Engineer: The target is the protein component of ribonuclease P from an Anaerolineae bacterium. The site is a largely hydrophobic patch formed by helices and nearby loops, including the C-terminal tail.

The target sequence is: MRRDWRLRRRADFQRLRLNGRTVRLPTLVLSLIGNGSEQNRYGVIVSKQIGGAVVRNRVRRRLREVLRMLHPYLKTGFDMALIARVGIVERPYAELQRTVIELTRRAGLLQESML

The starting binder, a 116-residue nanobody, is: EVQLQASGGGLVQAGGSLRLSCAASRSSLGFPVTGWYRQAPGKQRELVASILFGALTKYPDSVKGRFAISRDNAENTVYLQMNSLKPEDTAVYYCNTRKSRTTEFWGQGTQVTVSS

Modelled complex:
Amino acid sequence: MRRDWRLRRRADFQRLRLNGRTVRLPTLVLSLIGNGSEQNRYGVIVSKQIGGAVVRNRVRRRLREVLRMLHPYLKTGFDMALIARVGIVERPYAELQRTVIELTRRAGLLQESML
Amino acid sequence: EVQLQASGGGLVQAGGSLRLSCAASRSSLGFPVTGWYRQAPGKQRELVASILFGALTKYPDSVKGRFAISRDNAENTVYLQMNSLKPEDTAVYYCNTRKSRTTEFWGQGTQVTVSS
Repeated sequence: MRRDWRLRRRADFQRLRLNGRTVRLPTLVLSLIGNGSEQNRYGVIVSKQIGGAVVRNRVRRRLREVLRMLHPYLKTGFDMALIARVGIVERPYAELQRTVIELTRRAGLLQESML
Repeated sequence: EVQLQASGGGLVQAGGSLRLSCAASRSSLGFPVTGWYRQAPGKQRELVASILFGALTKYPDSVKGRFAISRDNAENTVYLQMNSLKPEDTAVYYCNTRKSRTTEFWGQGTQVTVSS
């Protein structure tokens, strides 16, 4: 994932946590908020309860790759974070794609006219 | 460079079925969107089906319920199942794949002819 597409600052994550809108599925939650710019920024949150560092890094990498591939089909101007839940470990990649697509669709972020 | 091969066309009677295939010559069907289009003589090319990864599909009303797009990740191939074919479905069918709005690749067309 490109460096300029990443959420990095603690304050930005805190703004999402406090003021963001959420969309929830059993294994994955999407939080989003308008950011006043032309560029989406993405974060992935994986708690220690999900597993050890190797497991968490794998979950982050897989979810970032799905977001990278969807980026051209998402509306711009949002900060967003995917929040992984315990049931996401060991899910096939196709299920991760389907889940992120459904979350972004429910959130109104997916530009379906571009399909 | 990505090379796409559309196949499976032919002559079929009205009410019949055909299954079109679109295979990449490289492992490039990792692109998120793959679609089928058709063009009849004297008409503009039109979308027939699209699929985002292996999940979200889109169809125009003219084929909804009769056509189904699917993706086989293991074979790097996208299919179009066409049922209840009508003479109006006669066209050259093309597949494409898109990485982004500005990055897309087209296959050669395959002729589908539906006789009454």

Analyst: However plausible, the structures and binding effects here are all computed, not measured. Numbering is sequential along each chain and follows no antibody scheme. Each variant is compared with the working design, the best so far.

Engineer: Binder Leu56, in CDR2, lies against target Ile101, Glu112 and Leu115. In the model, does Leu56 to Tyr tighten or loosen the complex?

Analyst: Neither; predicted binding is about the same, so Leu56 stays. Tyrosine meets target Arg105, Leu110 and Leu115, while binder Val33 gains target Leu115 and binder Lys58 forms a salt bridge with target Glu112. Gains and losses seem to cancel.

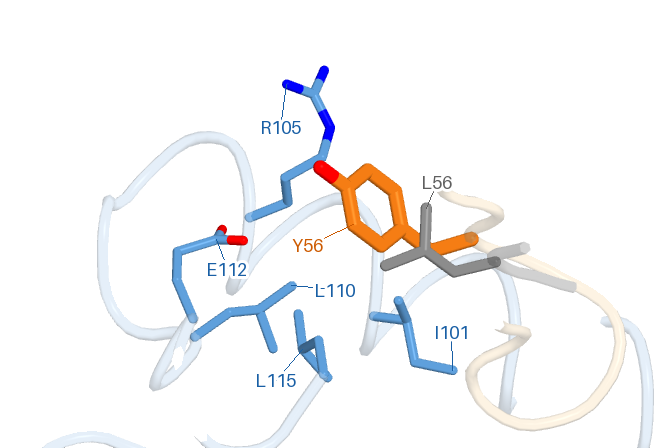
Leu56 to Tyr, with the old side chain gray, the new one orange, and target residues including Ile101, Arg105 and Leu115 blue. In every panel, a dashed line is a polar contact in that particular model; a bond that most other predictions lack is treated as absent in the text.

Engineer: Binder Leu52, also in CDR2, nestles among target Leu70, Ile101, Leu110 and Leu115. Hypothetically, would Leu52 to Trp make binding worse or better?

Analyst: Worse, by prediction, and no reliable binding pose emerges. Tryptophan is hydrophobic, but its rigid double ring is probably too bulky for this aliphatic cluster.

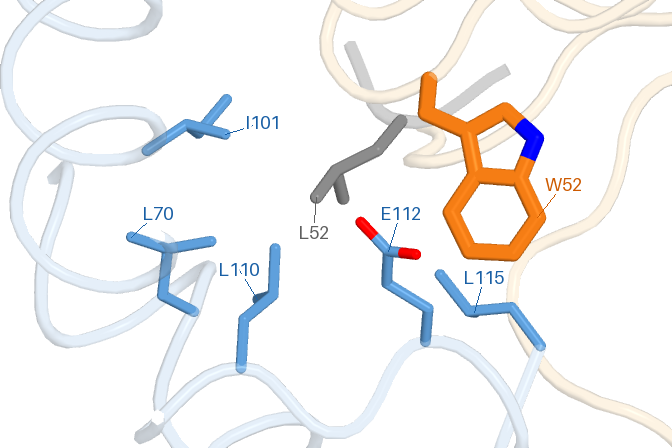
Leu52 to Trp among target Leu70, Ile101, Leu110 and Leu115.

Engineer: Binder Lys58 in CDR2 rests on target Leu115. Verdict on Lys58 to Asp?

Analyst: Detrimental in the model, with the binder's placement uncertain. Aspartate lacks lysine's long carbon chain, and its charge may repel nearby target Glu112.

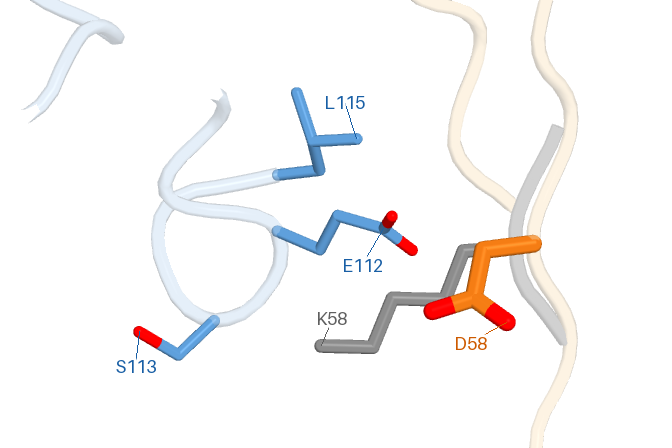
Lys58 to Asp, overlaid on the earlier pose, with target Glu112, Ser113 and Leu115.

Engineer: Binder Ser50 in CDR2 only grazes target Leu115. What's the binding verdict on Ser50 to Glu?

Analyst: Unfavorable: much weaker predicted binding. There is no dependable pose to inspect, but a longer, charged side chain could be costly to bury beside the target's hydrophobic tail residues.

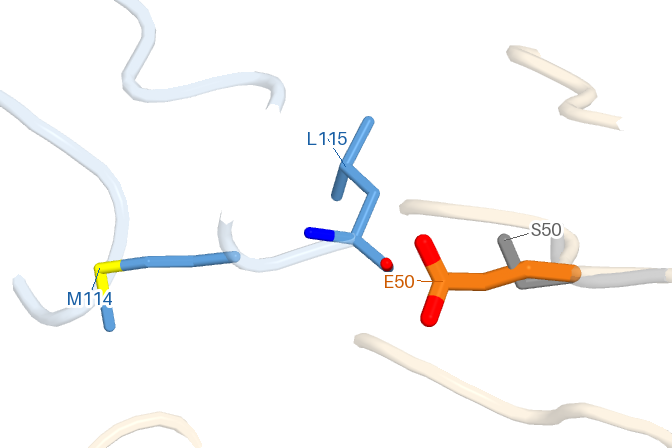
Ser50 to Glu, overlaid on the earlier pose, with target Met114 and Leu115.

Engineer: Back to binder Leu52, amid target Leu70, Ile101, Leu110 and Leu115. Does Leu52 to Pro tighten or loosen the modelled complex?

Analyst: It loosens it greatly, leaving no convincing arrangement. Proline reaches less far than leucine and may distort the CDR2 backbone. The starting sequence remains the working design.

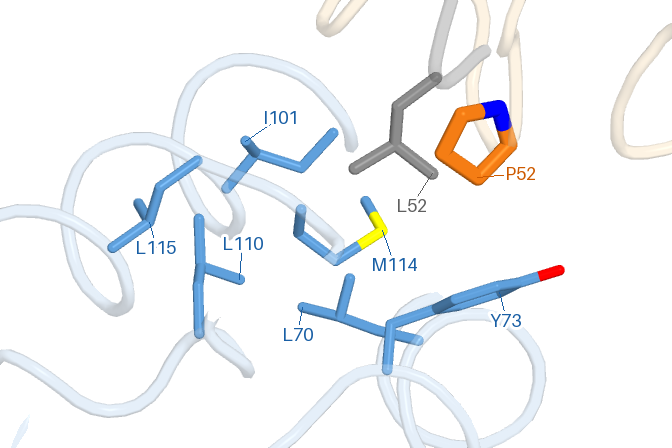
Leu52 to Pro with target Leu70, Ile101, Leu110 and Leu115.

Engineer: In CDR3, binder Arg101 leans on target Met114. Would Arg101 to Pro be expected to make binding worse or better?

Analyst: Far better, and this becomes the working design. Proline keeps target Met114 and adds Pro72 and Tyr73, though binder Phe53 loses target Leu70. Its compact ring probably fits against those two target rings, and may also stiffen CDR3.

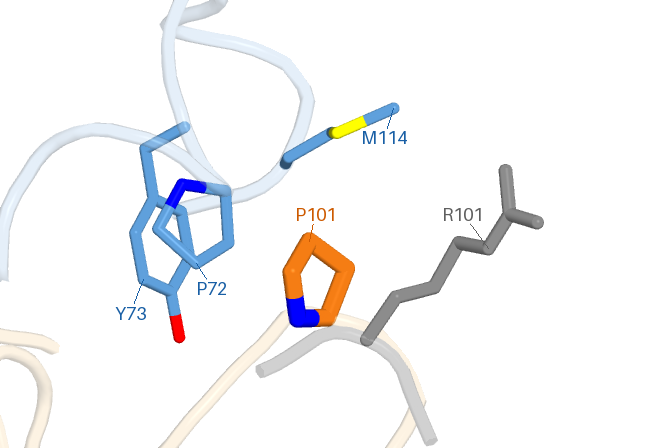
Arg101 to Pro beside target Pro72, Tyr73 and Met114.

Engineer: Binder Leu52 sits in the aliphatic cluster, Phe53 touches target Met69, Gln97 and Ile101, and binder Ala55 touches target Arg98. Verdict on Leu52 to Asp, Phe53 to Tyr and Ala55 to Gly together?

Analyst: Strongly detrimental by prediction, with no trustworthy pose. A charge inside the hydrophobic cluster is a likely cause, but the three effects cannot be separated.

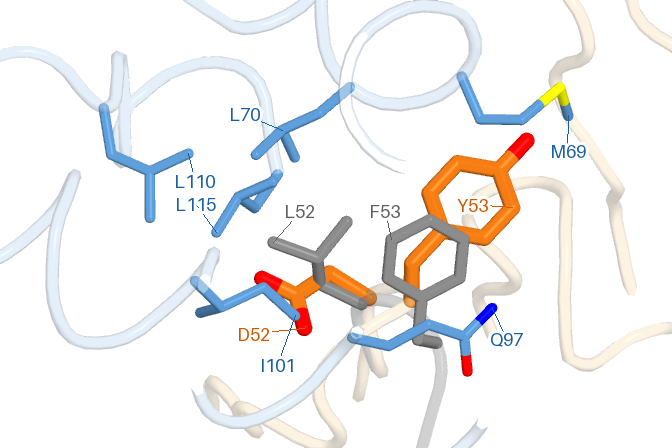
Phe53 to Tyr and Leu52 to Asp, overlaid on the earlier pose, with target Met69, Leu70, Ile101 and Leu110.

Engineer: Binder Gly30 in CDR1 brushes target Met69, binder Ala55 meets target Arg98, and binder Pro101 meets target Pro72, Tyr73 and Met114. What's the binding verdict on Gly30 to Tyr, Ala55 to Thr and Pro101 to His?

Analyst: Unfavorable: far weaker computed binding, and an unresolved pose. Losing the proline's fit could contribute, as could crowding at either of the other positions.

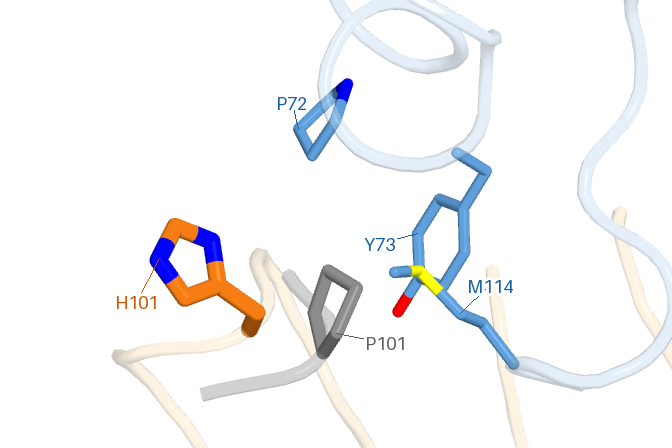
Pro101 to His, overlaid on the earlier pose, with target Pro72, Tyr73 and Met114.

Engineer: Within CDR2, Phe53 contacts target Met69, Gln97 and Ile101, binder Ala55 contacts target Arg98, and binder Thr57 has no lasting target contact. Do Phe53 to Leu, Ala55 to Val and Thr57 to Pro tighten or loosen the modelled complex?

Analyst: They tighten it, and all three join the working design. Leu53 keeps phenylalanine's partners and adds target Leu70, while Val55 adds target Ala94 and Gln97. Binder Lys58 gains a hydrogen bond to the target's Glu112 backbone, though binder Leu56 leaves target Leu115. Closer aliphatic packing on the helices and a stiffer loop may both help, but no single substitution can be credited.

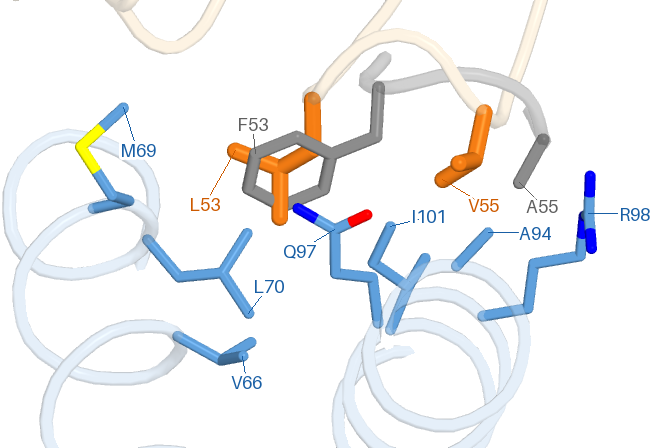
Phe53 to Leu and Ala55 to Val with target Met69, Leu70, Ala94, Gln97 and Arg98.

Engineer: Binder Pro101 still lies against target Pro72, Tyr73 and Met114. Hypothetically, would Pro101 to Ala make binding worse or better?

Analyst: Far worse in the prediction. Alanine only skims target Met114, and binder Ser100 loses both its contact with target Pro72 and its backbone hydrogen bond to target Tyr73. This suggests that proline supplies packing and also positions its neighbor.

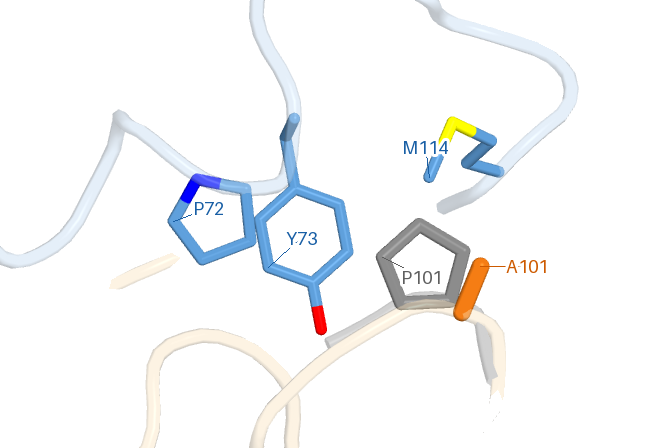
Pro101 to Ala beside target Pro72, Tyr73 and Met114.

Engineer: The binder's own Arg98, in CDR3, makes a backbone hydrogen bond to target Tyr73 and also bonds to the backbone of target Met114. Verdict on Arg98 to Ile?

Analyst: Severely detrimental in the model, which settles on no clear pose. Isoleucine's side chain cannot donate a hydrogen bond, so a tether to the target's tail is presumably lost.

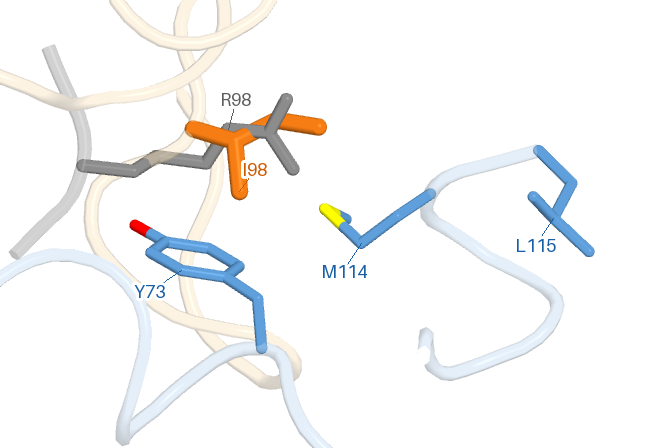
Binder Arg98 to Ile with target Tyr73, Met114 and Leu115.

Engineer: Binder Phe31 in CDR1 makes only glancing contact with target Met69. What's the binding verdict on Phe31 to Ala?

Analyst: Indifferent: no real predicted change, and Phe31 stays. Alanine touches the same methionine just as lightly, so the ring seems to add little to the interface.

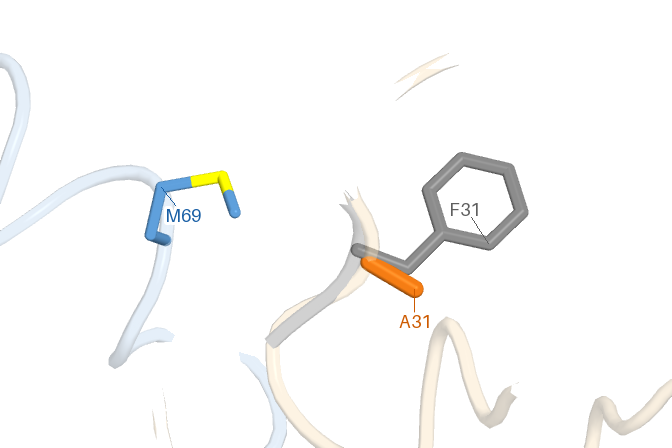
Phe31 to Ala near target Met69.

Engineer: Binder Leu52 fills the aliphatic cluster, Leu53 touches target Met69, Leu70, Gln97 and Ile101, and binder Arg98 bonds to target Tyr73 and Met114. Do Leu52 to Phe, Leu53 to Gly and Arg98 to His tighten or loosen the computed complex?

Analyst: They loosen it greatly, and the pose shifts. Phe52 still finds hydrophobic partners, but Gly53 and His98 hardly reach the target, and binder Val55 loses target Ala94 and Gln97. New contacts, including a hydrogen bond from binder Arg71 to target Gln97, apparently cannot make up for the lost packing and tether.

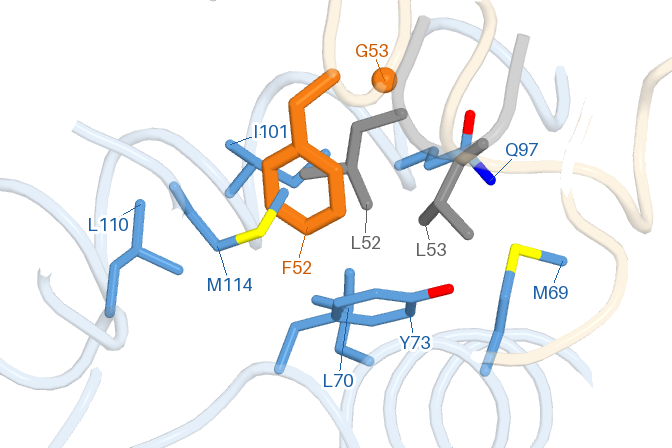
Leu52 to Phe and Leu53 to Gly with target Leu70, Tyr73, Gln97 and Ile101.

Engineer: Binder Ser28 and Thr34, in CDR1, have no persistent target contact. Would Ser28 to Ile with Thr34 to Ser be expected to make binding worse or better?

Analyst: Better, and both enter the working design. Neither new residue holds a steady contact either, so the contacts do not explain the gain.

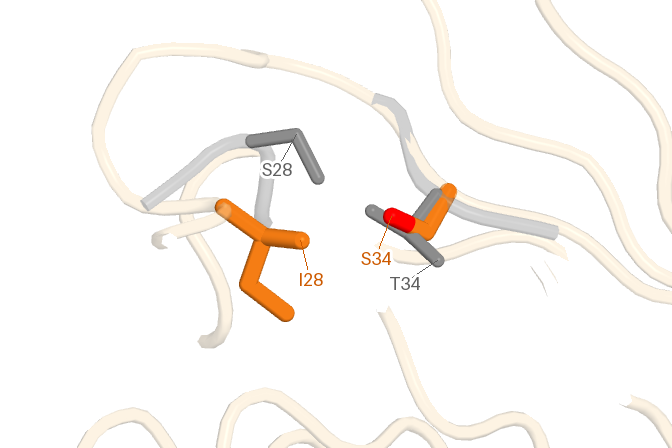
Ser28 to Ile and Thr34 to Ser, with no target residue close enough to draw.

Engineer: Binder Leu52 occupies its cluster, and binder Pro101 adjoins target Pro72, Tyr73 and Met114. Verdict on Leu52 to Thr with Pro101 to Tyr?

Analyst: Highly detrimental, as computed. The binder shifts: Thr52 hydrogen-bonds to the target's Met114 backbone, and Tyr101 moves to target Glu112 and Ser113. Binder Pro32, Val33 and Leu53 gather on target Met114, with Val33 leaving target Tyr73 and Leu115. A small polar residue and a bulky ring probably cannot reproduce the earlier fit, though their shares of the loss are unknown.

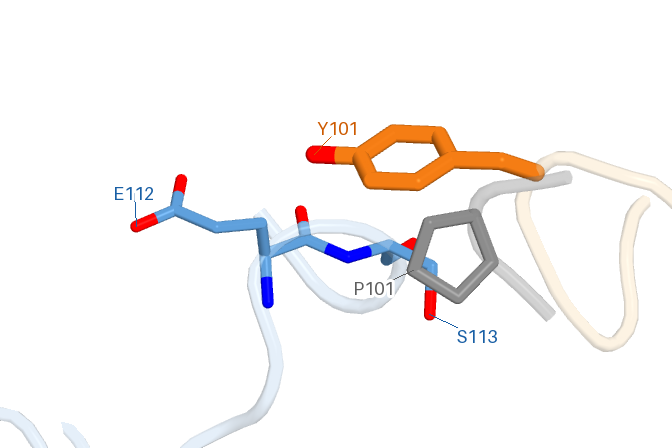
Pro101 to Tyr with target Glu112 and Ser113, the old binder overlaid on the new pose.

Engineer: Binder Leu53 spans target Met69, Leu70, Gln97 and Ile101. What's the binding verdict on Leu53 to Ile?

Analyst: Unfavorable: much weaker predicted binding. Isoleucine loses target Met69, binder Val55 loses target Ala94 and Gln97, and binder Leu56 loses target Ile101. The isomers have the same size, so branching next to the backbone probably disturbs how this stretch of CDR2 sits.

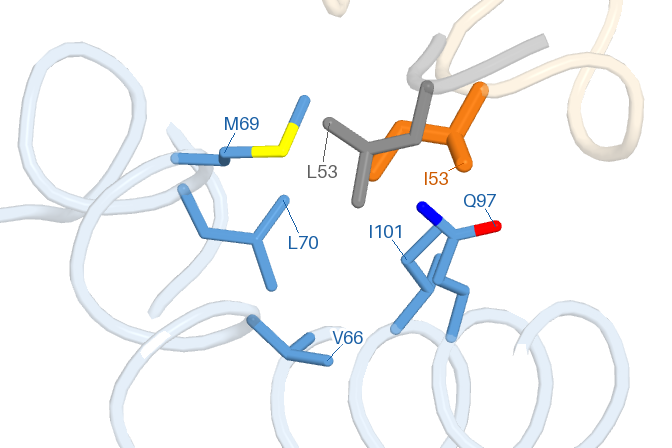
Leu53 to Ile with target Val66, Met69, Leu70, Gln97 and Ile101.

Engineer: Binder Pro32 in CDR1 rests on target Met69 and Tyr73, while binder Leu53 spans those same helical residues as before. In the model, do Pro32 to Met and Leu53 to Tyr tighten or loosen the complex?

Analyst: They loosen it sharply. Met32 additionally reaches target Leu70, Gln97 and Ile101, but Tyr53 trades target Met69 and Leu70 for Ala94, and binder Leu52 loses target Leu70. The larger side chains may displace well-fitted packing, despite a new salt bridge from binder Lys58 to target Glu112.

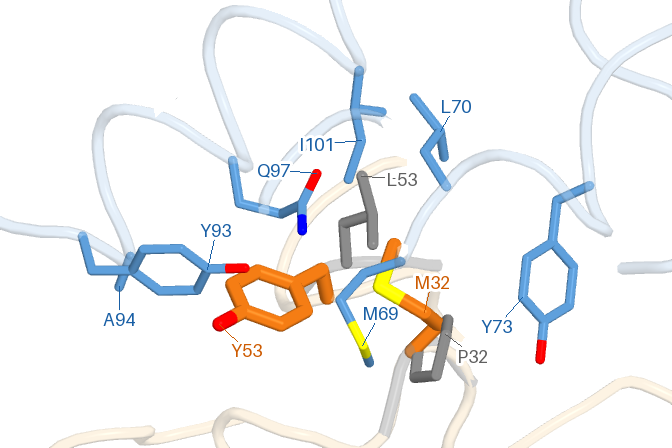
Leu53 to Tyr and Pro32 to Met with target Met69, Leu70, Tyr73 and Gln97, the old binder overlaid on the new pose.

Engineer: In the working design, binder Lys58 and Arg98 hydrogen-bond to the backbones of target Glu112 and Met114, respectively. Hypothetically, would Lys58 to Thr with Arg98 to Leu make binding worse or better?

Analyst: Far worse, by prediction. Thr58 lies against target Leu115, Leu98 scarcely meets target Tyr73, and both bonds disappear. Binder Leu52 gains target Met114 but loses Leu110 and Leu115, suggesting that the long donors help hold the tail against the binder's hydrophobic residues.

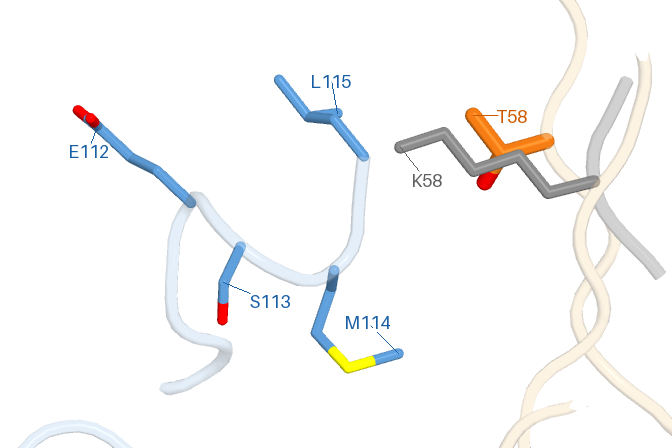
Lys58 to Thr with target Glu112, Ser113, Met114 and Leu115.

Engineer: Which design comes out best overall?

Analyst: The one carrying Ser28 to Ile, Thr34 to Ser, Phe53 to Leu, Ala55 to Val, Thr57 to Pro and Arg101 to Pro. It is predicted to bind far better than the start, with a confidently modelled interface.

Its sequence is: EVQLQASGGGLVQAGGSLRLSCAASRSILGFPVSGWYRQAPGKQRELVASILLGVLPKYPDSVKGRFAISRDNAENTVYLQMNSLKPEDTAVYYCNTRKSPTTEFWGQGTQVTVSS

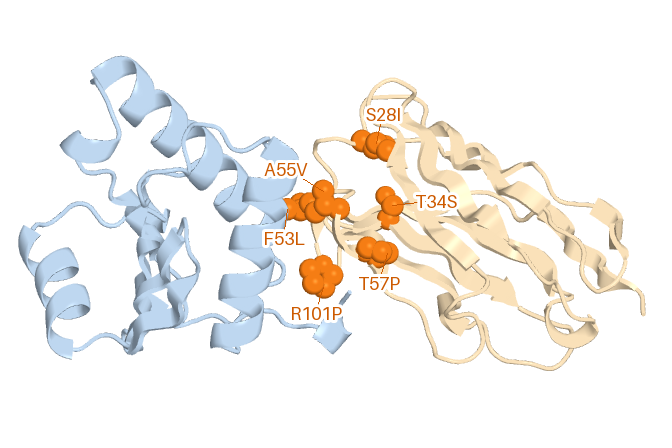
The whole final complex, with the target pale blue, the binder pale orange and side chains that differ from the start as orange spheres.

Engineer: What does this target want from a binder?

Analyst: The predictions favor closely fitted aliphatic side chains in CDR2: Leu52 among target Leu70, Ile101, Leu110 and Leu115, with binder Leu53 and Val55 along the helices. They favor proline at binder position 101, against target Pro72, Tyr73 and Met114, with binder Pro32, Val33 and Ser100 also surrounding that tyrosine. Long, positively charged donors at binder positions 58 and 98 suit the backbone of the target's tail. Binder positions 31 and 56 each tolerate the one substitution tried, and the pair at 28 and 34 helps without steady target contact.

The predictions argue against acidic residues at binder positions 50 and 58, tryptophan or proline at 52, isoleucine at 53, and giving up the binder's Arg98 or Pro101. On this patch, side-chain shape appears to matter more than added hydrophobic bulk.